Substitutions in a minibinder against a HicA-like toxin

The target was a bacterial HicA-like toxin: MADRPRHPHKEIEAVVADAERKGWRWRKMGHWGRLFCPHAGRDGCQIGVNGTPKNPEDHARQVMRAIARCPHGMEDGS

The starting minibinder was: SNYDVPDEAALVRKMKEIIRENGIINIKSFKYEFHFAMFDPVKGIYFYGIDVTVIADGRTFYFFFYIDEDENGNVIDARYEWDEDQ

Modelled complex:
Amino acid sequence: MADRPRHPHKEIEAVVADAERKGWRWRKMGHWGRLFCPHAGRDGCQIGVNGTPKNPEDHARQVMRAIARCPHGMEDGS
Amino acid sequence: SNYDVPDEAALVRKMKEIIRENGIINIKSFKYEFHFAMFDPVKGIYFYGIDVTVIADGRTFYFFFYIDEDENGNVIDARYEWDEDQ
Repeated sequence: MADRPRHPHKEIEAVVADAERKGWRWRKMGHWGRLFCPHAGRDGCQIGVNGTPKNPEDHARQVMRAIARCPHGMEDGS
Repeated sequence: SNYDVPDEAALVRKMKEIIRENGIINIKSFKYEFHFAMFDPVKGIYFYGIDVTVIADGRTFYFFFYIDEDENGNVIDARYEWDEDQ
């Protein structure tokens, strides 16, 4: 079972869940949480995820674009 | 934990320049927060996502910037999306 709370917005929850499937890790930090990239090194990317963004669809897309731009984000099988 | 930002003032200047180019001139309040900051060591490029709240002429605007900065602090690409509150 995941220790992570479900995000209140479906669009953002879908992106976070997909990121976790790709090896990103969620931690309770900042506004709602942060995603940490799958890179085994300690210097991986961090992406903020807001709990109540003004536009949830825009926020979800921004998180997706950040994940896609991460230089470490495509470990095995991504 | 977070990456260094070679020239944060350059980011602010570029964001304000773009905001004014969109017709938002009399900026009374400019507040921003990094959504993410990444460094690509192969390309030597810093990549930022920045949330901005602007108040101008009694109106509130929300910008989101995607900015690339080289290792010398030069802004080499800036893309954005924005909306007015309401």

Every structure and outcome described here was predicted by computer, and none was measured in an experiment.

The first trial made the substitution F47Q in the starting design, which served as the reference until something improved on it. F47, on the binder's second strand, lay against the target's R69. Predicted affinity was far lower, and the variant could not be placed on the target with confidence. A phenyl ring gives arginine a broad surface to rest on, which a flexible, polar glutamine probably could not supply.

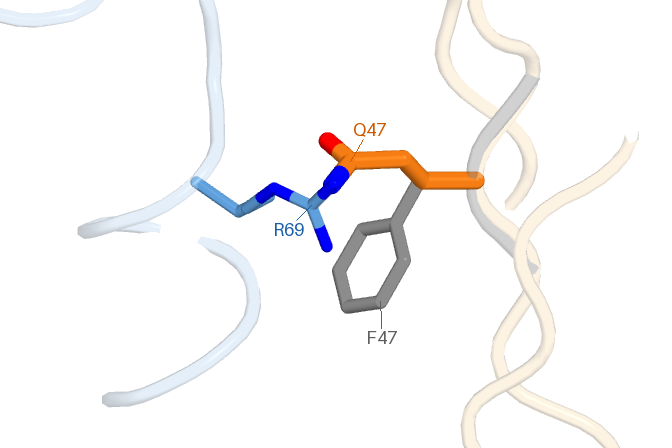
F47Q laid onto the reference pose near target R69, with the old side chain gray, the new one orange and the target blue. Each close-up shows one of several predicted models, with close polar atoms joined by dashes; the text follows the consensus of the predictions, so the two can differ.

The second trial, F39Y, changed a residue on the binder's first strand that only grazed the target's P71. Predicted affinity was essentially unchanged, so the reference stayed. Tyrosine brushed P71 just as lightly, suggesting that the added hydroxyl had little to gain or disturb there.

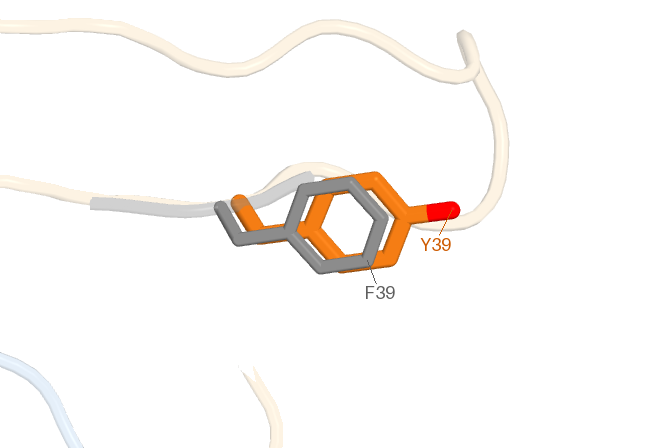
F39Y, with no target residue close enough to be drawn.

Next came F64W, on the third strand, where phenylalanine rested on Q62 in a target helix. The calculation strongly disfavored it, and no reliable complex emerged. Tryptophan is also aromatic, but its double ring may have been too bulky for the space against the helix.

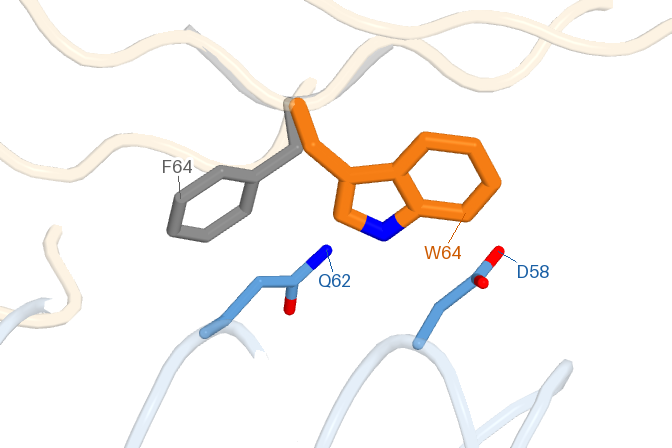
F64W laid onto the reference pose, with target D58 and Q62.

On the same strand, Y66F removed the hydroxyl from a tyrosine that both leaned on the target's R65 and hydrogen-bonded to it. The variant was a much poorer predicted binder, with no well-defined position on the target. Loss of the hydrogen bond is one possible cause, though a ring with a polar tip may simply have suited this charged surface better.

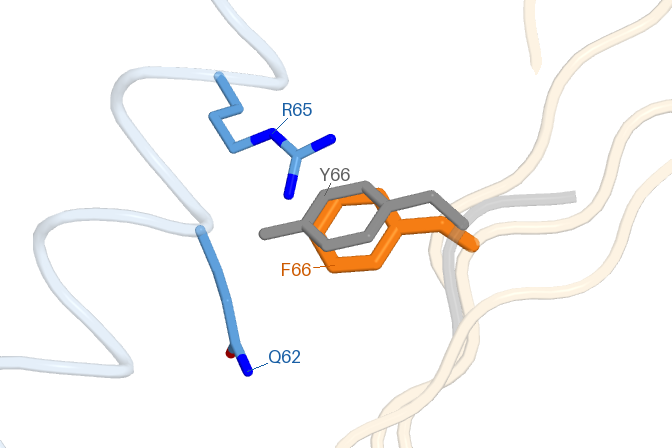
Y66F, with target Q62 and R65.

The fifth trial was I45N, at a second-strand isoleucine in marginal contact with the target's R69. The calculation rated it about level with the reference, and it was not kept. Asparagine made no consistent target contact, while elsewhere the binder's D83 came near the similarly charged D58 of the target. The isoleucine had apparently contributed little.

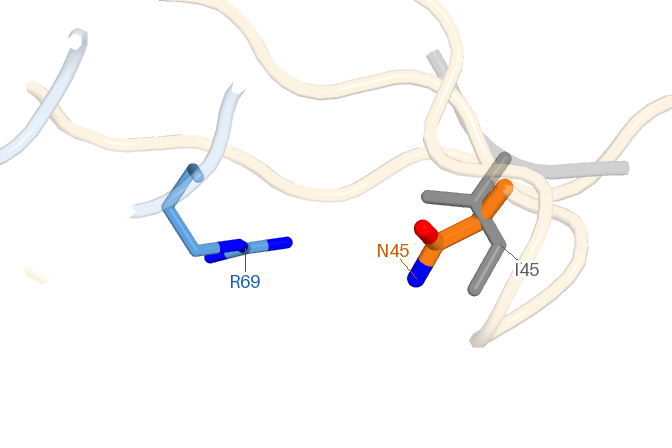
I45N, with target R69.

With F64N, a small amide replaced the binder ring that lay on the target's Q62. This was expected to reduce affinity sharply, and the bound arrangement became uncertain. Since both a larger aromatic and a smaller polar residue had fared badly, the position seemed to need a nonpolar surface about the size of phenylalanine.

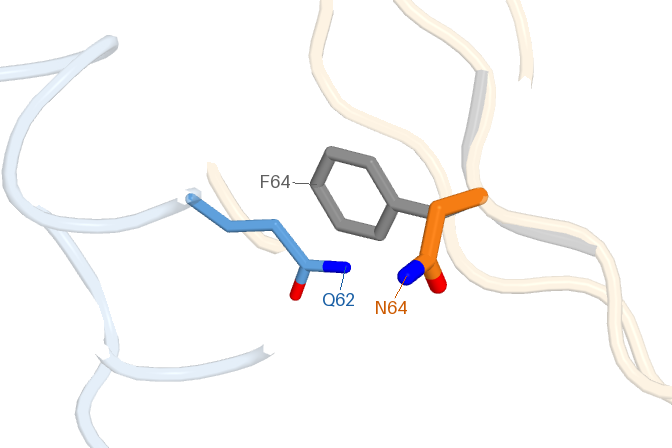
F64N laid onto the reference pose, with target Q62.

F36M altered a first-strand phenylalanine that touched both I47, on a target strand, and A66, on a target helix. Predicted affinity fell steeply, and no trustworthy pose was found. Methionine preserves hydrophobic character, so the likely loss was the flat, rigid shape with which the ring spanned those two residues.

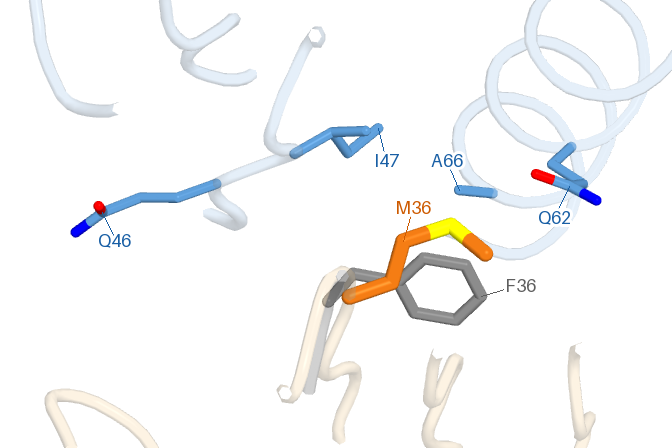
F36M laid onto the reference pose, with target Q46, I47, Q62 and A66.

The eighth trial, F47I, returned to the binder phenylalanine beside the target's R69. It gave a poorer predicted binder, though the drop was smaller than with glutamine. Isoleucine still lay against R69, but the salt bridge from binder D85 to target K54 disappeared. A branched hydrocarbon seemed to be only a partial stand-in for the ring.

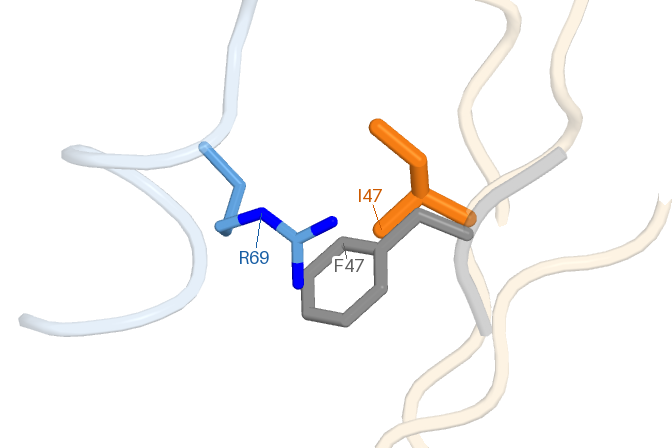
F47I, with target R69.

N2H changed a loop residue near the binder's amino terminus that had no persistent contact with the target. The substitution was expected to hurt badly, and it left the binder's placement unresolved. The contacts did not explain this result.

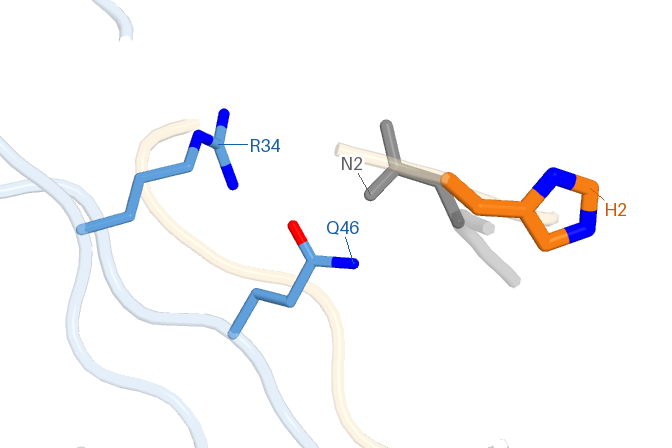
N2H laid onto the reference pose, with target R34 and Q46.

The tenth trial was H35E. The binder's H35, on the first strand, sat against the target's I47 and G48. Its backbone paired with that of G48, as happens between neighboring strands of a sheet, and it made a further hydrogen bond to the G48 backbone. Glutamate was heavily disfavored by the calculation and yielded no dependable complex. A negative charge may have been costly so close to the target's main chain, and a carboxylate cannot donate a hydrogen bond as histidine can.

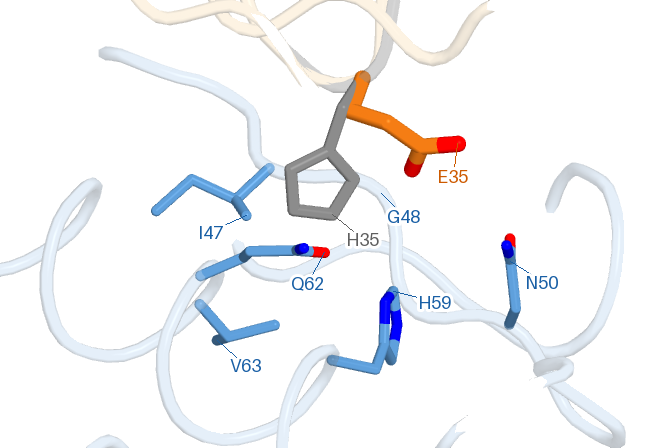
H35E laid onto the reference pose, with target I47, G48, N50, H59, Q62 and V63.

Y62F took the hydroxyl off a third-strand tyrosine that rested against K54 in a target loop. Predicted affinity was lower. Phenylalanine kept the contact with K54, so the contacts offered no clear cause, although the more polar ring may have been a better neighbor for a charged lysine.

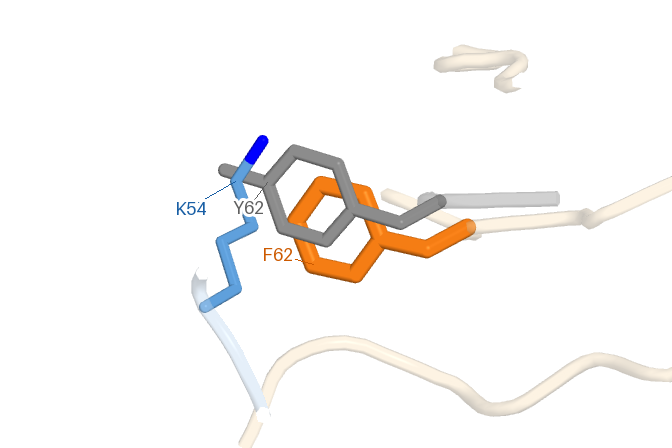
Y62F, with target K54.

H35Y put a larger ring in place of the binder histidine that touched the target's I47 and hydrogen-bonded to G48. The result was a far poorer predicted binder that could not be positioned reliably. Tyrosine was plausibly too large to fit where the two backbones came together.

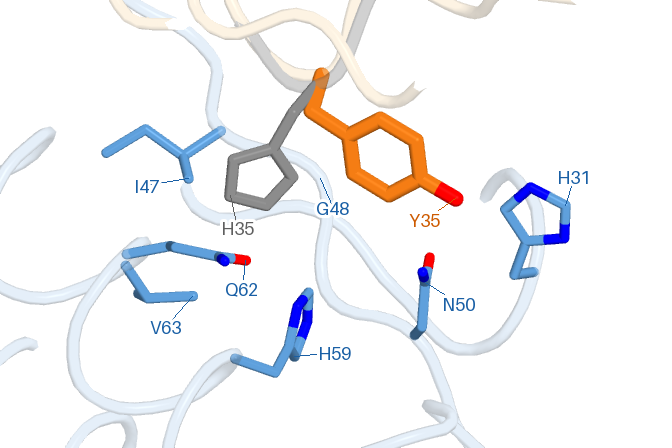
H35Y laid onto the reference pose, with target H31, I47, G48, N50, H59, Q62 and V63.

H35N put an amide in place of that same histidine, alongside the target's I47 and G48. This substitution was expected to enhance affinity, and the variant became the new reference. N35 kept the hydrogen bonding and packing with G48, gave up the contact with I47, and gained a hydrogen bond from its backbone to the target's R34. Asparagine is compact, neutral and able to donate hydrogen bonds, a combination that neither glutamate nor tyrosine offers. It may have let the binder's strand settle more comfortably against the target's.

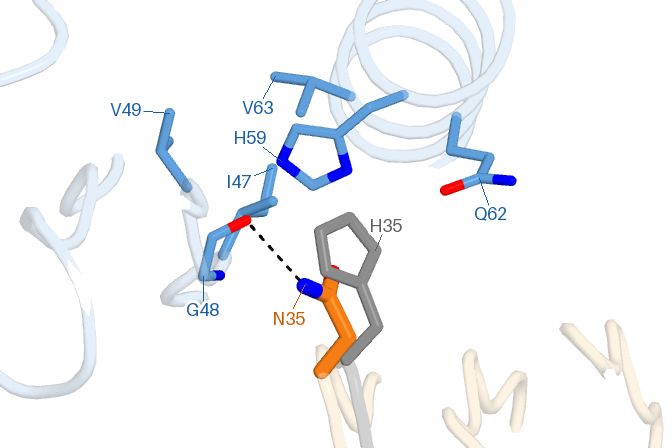
H35N, with target I47, G48, V49, H59, Q62 and V63.

Y66I was made with H35N carried forward. In this reference the binder's Y66 lay across the target's Q62 and R65, without its earlier hydrogen bond. Predicted affinity was much lower with isoleucine, and the modelled complex was unreliable. A short, branched side chain probably could not cover the stretch of helix that tyrosine reached.

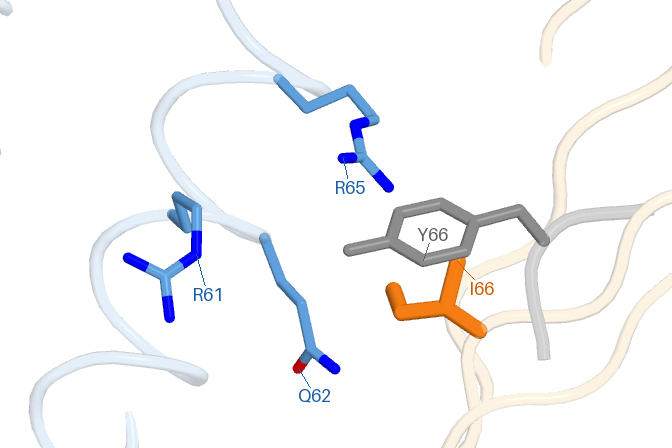
Y66I, with target R61, Q62 and R65.

The fifteenth trial, E81L, moved to the binder's fourth strand. The glutamate formed a salt bridge with the target's R61 and a hydrogen bond with Q62, while also sitting near the target's negatively charged D58. The calculation strongly disfavored the substitution. Leucine lay against D58 but made neither polar interaction. Packing was also lost between binder E33 and target H31, binder M38 and target R69, and binder Y66 and target R65. Any relief from charge repulsion was apparently outweighed by the loss of polar contacts that helped seat the binder.

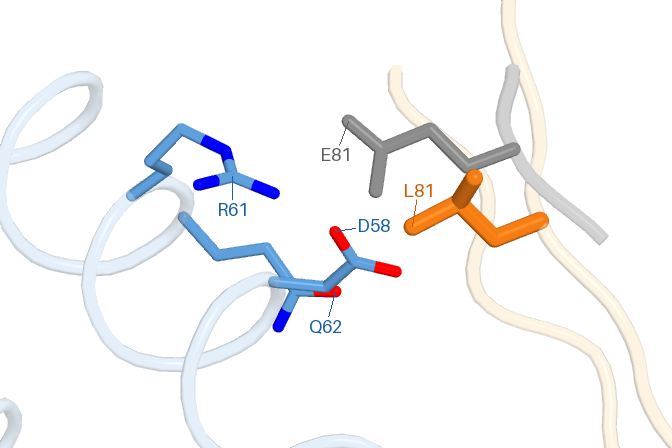
E81L, with target D58, R61 and Q62.

Y66K placed a lysine where the binder's tyrosine covered the target's Q62 and R65. It was expected to reduce affinity greatly, and no convincing bound arrangement was found. Besides removing the ring, it probably brought a positive charge close to the target's arginines. Taken with phenylalanine and isoleucine, it suggested that this position needed the whole tyrosine, both ring and polar tip.

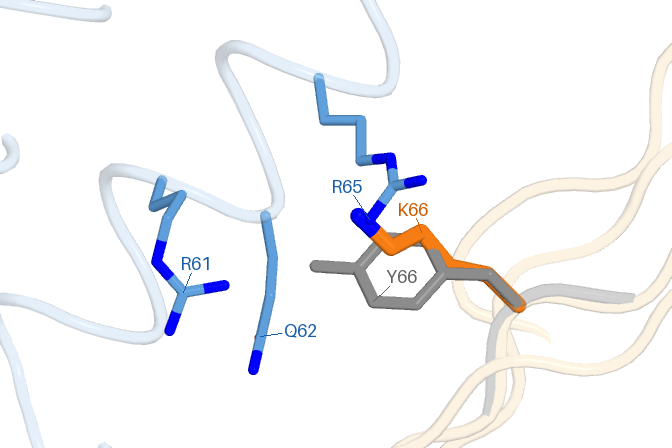
Y66K laid onto the reference pose, with target R61, Q62 and R65.

R79E reversed the charge of a fourth-strand arginine that sat near the target's R65 and R69. Predicted affinity was higher, and this variant, which also carried H35N, became the reference. E79 formed a salt bridge with R65, while the binder's E33 lost its packing against the target's H31. The likely benefit was twofold, since a single substitution removed a repulsion and put an attraction in its place.

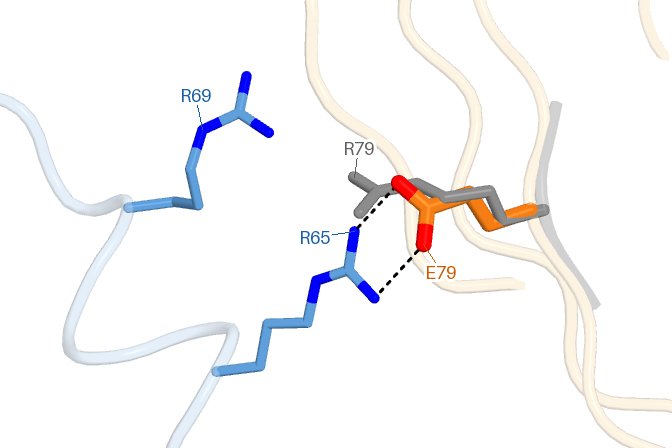
R79E, with target R65 and R69.

Starting from H35N+R79E, the substitution F47Y added a hydroxyl to the binder ring that supported the target's R69. It was expected to hurt. Tyrosine still lay against R69, so no missing contact accounted for the decline. Alongside glutamine and isoleucine, the result hinted that this site preferred a side chain both aromatic and nonpolar.

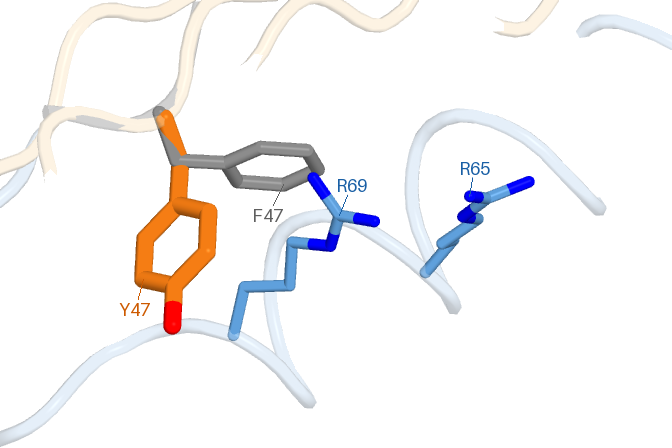
F47Y, with target R65 and R69.

F36V shortened the first-strand side chain that bridged the target's I47 and A66. The variant was a much poorer predicted binder than the reference. Valine touched both of the same residues, but presumably filled less of the space between them. As with methionine, hydrophobic character alone did not seem to be enough.

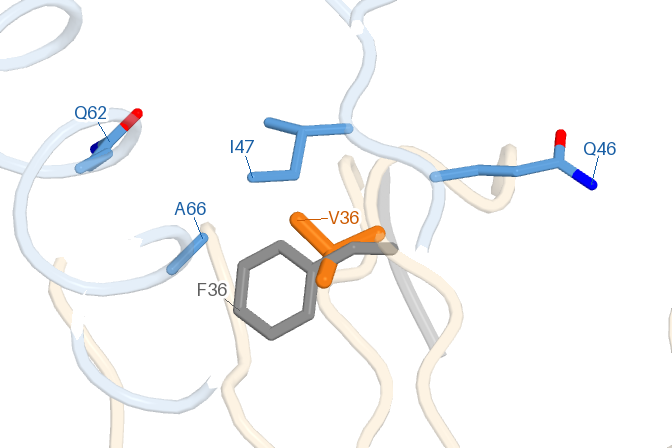
F36V, with target Q46, I47, Q62 and A66.

The best design overall was H35N+R79E, a far better predicted binder than the starting design, with a confidently modelled interface. Its sequence was: SNYDVPDEAALVRKMKEIIRENGIINIKSFKYEFNFAMFDPVKGIYFYGIDVTVIADGRTFYFFFYIDEDENGNVIDAEYEWDEDQ

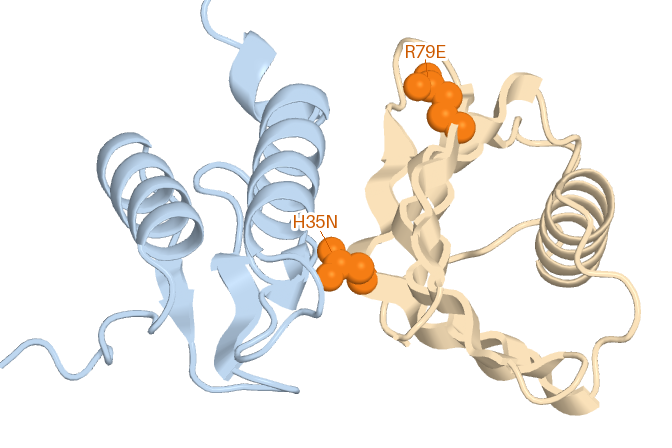
The whole final complex, with the target pale blue, the binder pale orange and the side chains changed by H35N+R79E as orange spheres.

Taken together, the predictions favored a binder that paired with the target's strand at G48 and laid aromatic side chains over the neighboring helix. At binder position 35, where the backbones met, they preferred a small, neutral hydrogen-bonding residue, with asparagine ahead of histidine and both far ahead of glutamate or tyrosine. They favored phenylalanine at binder position 36 against target I47 and A66, at 47 against target R69, and at 64 against target Q62. Tyrosine was preferred at binder position 62, beside target K54, and at 66, over target Q62 and R65. The binder's M38 also lay across the target's C45, I47, A66, R69 and C70, though no trial tested it.

Around those contacts, the calculation favored acidic side chains facing the target's basic ones. In the final model, binder E79 paired with target R65, binder D68 with target R69, and binder D85 with target K54, although positions 68 and 85 were never varied. Binder E81, which still hydrogen-bonded to target Q62, was much preferred to leucine despite the nearby target D58.

The predictions argued against placing positive charge opposite the target's arginines, against resizing the interface rings, and even against adding or removing a hydroxyl at binder positions 47, 62 and 66. Peripheral positions 39 and 45 each tolerated the substitution tried, but N2H showed that a residue without a steady contact was not necessarily free to change.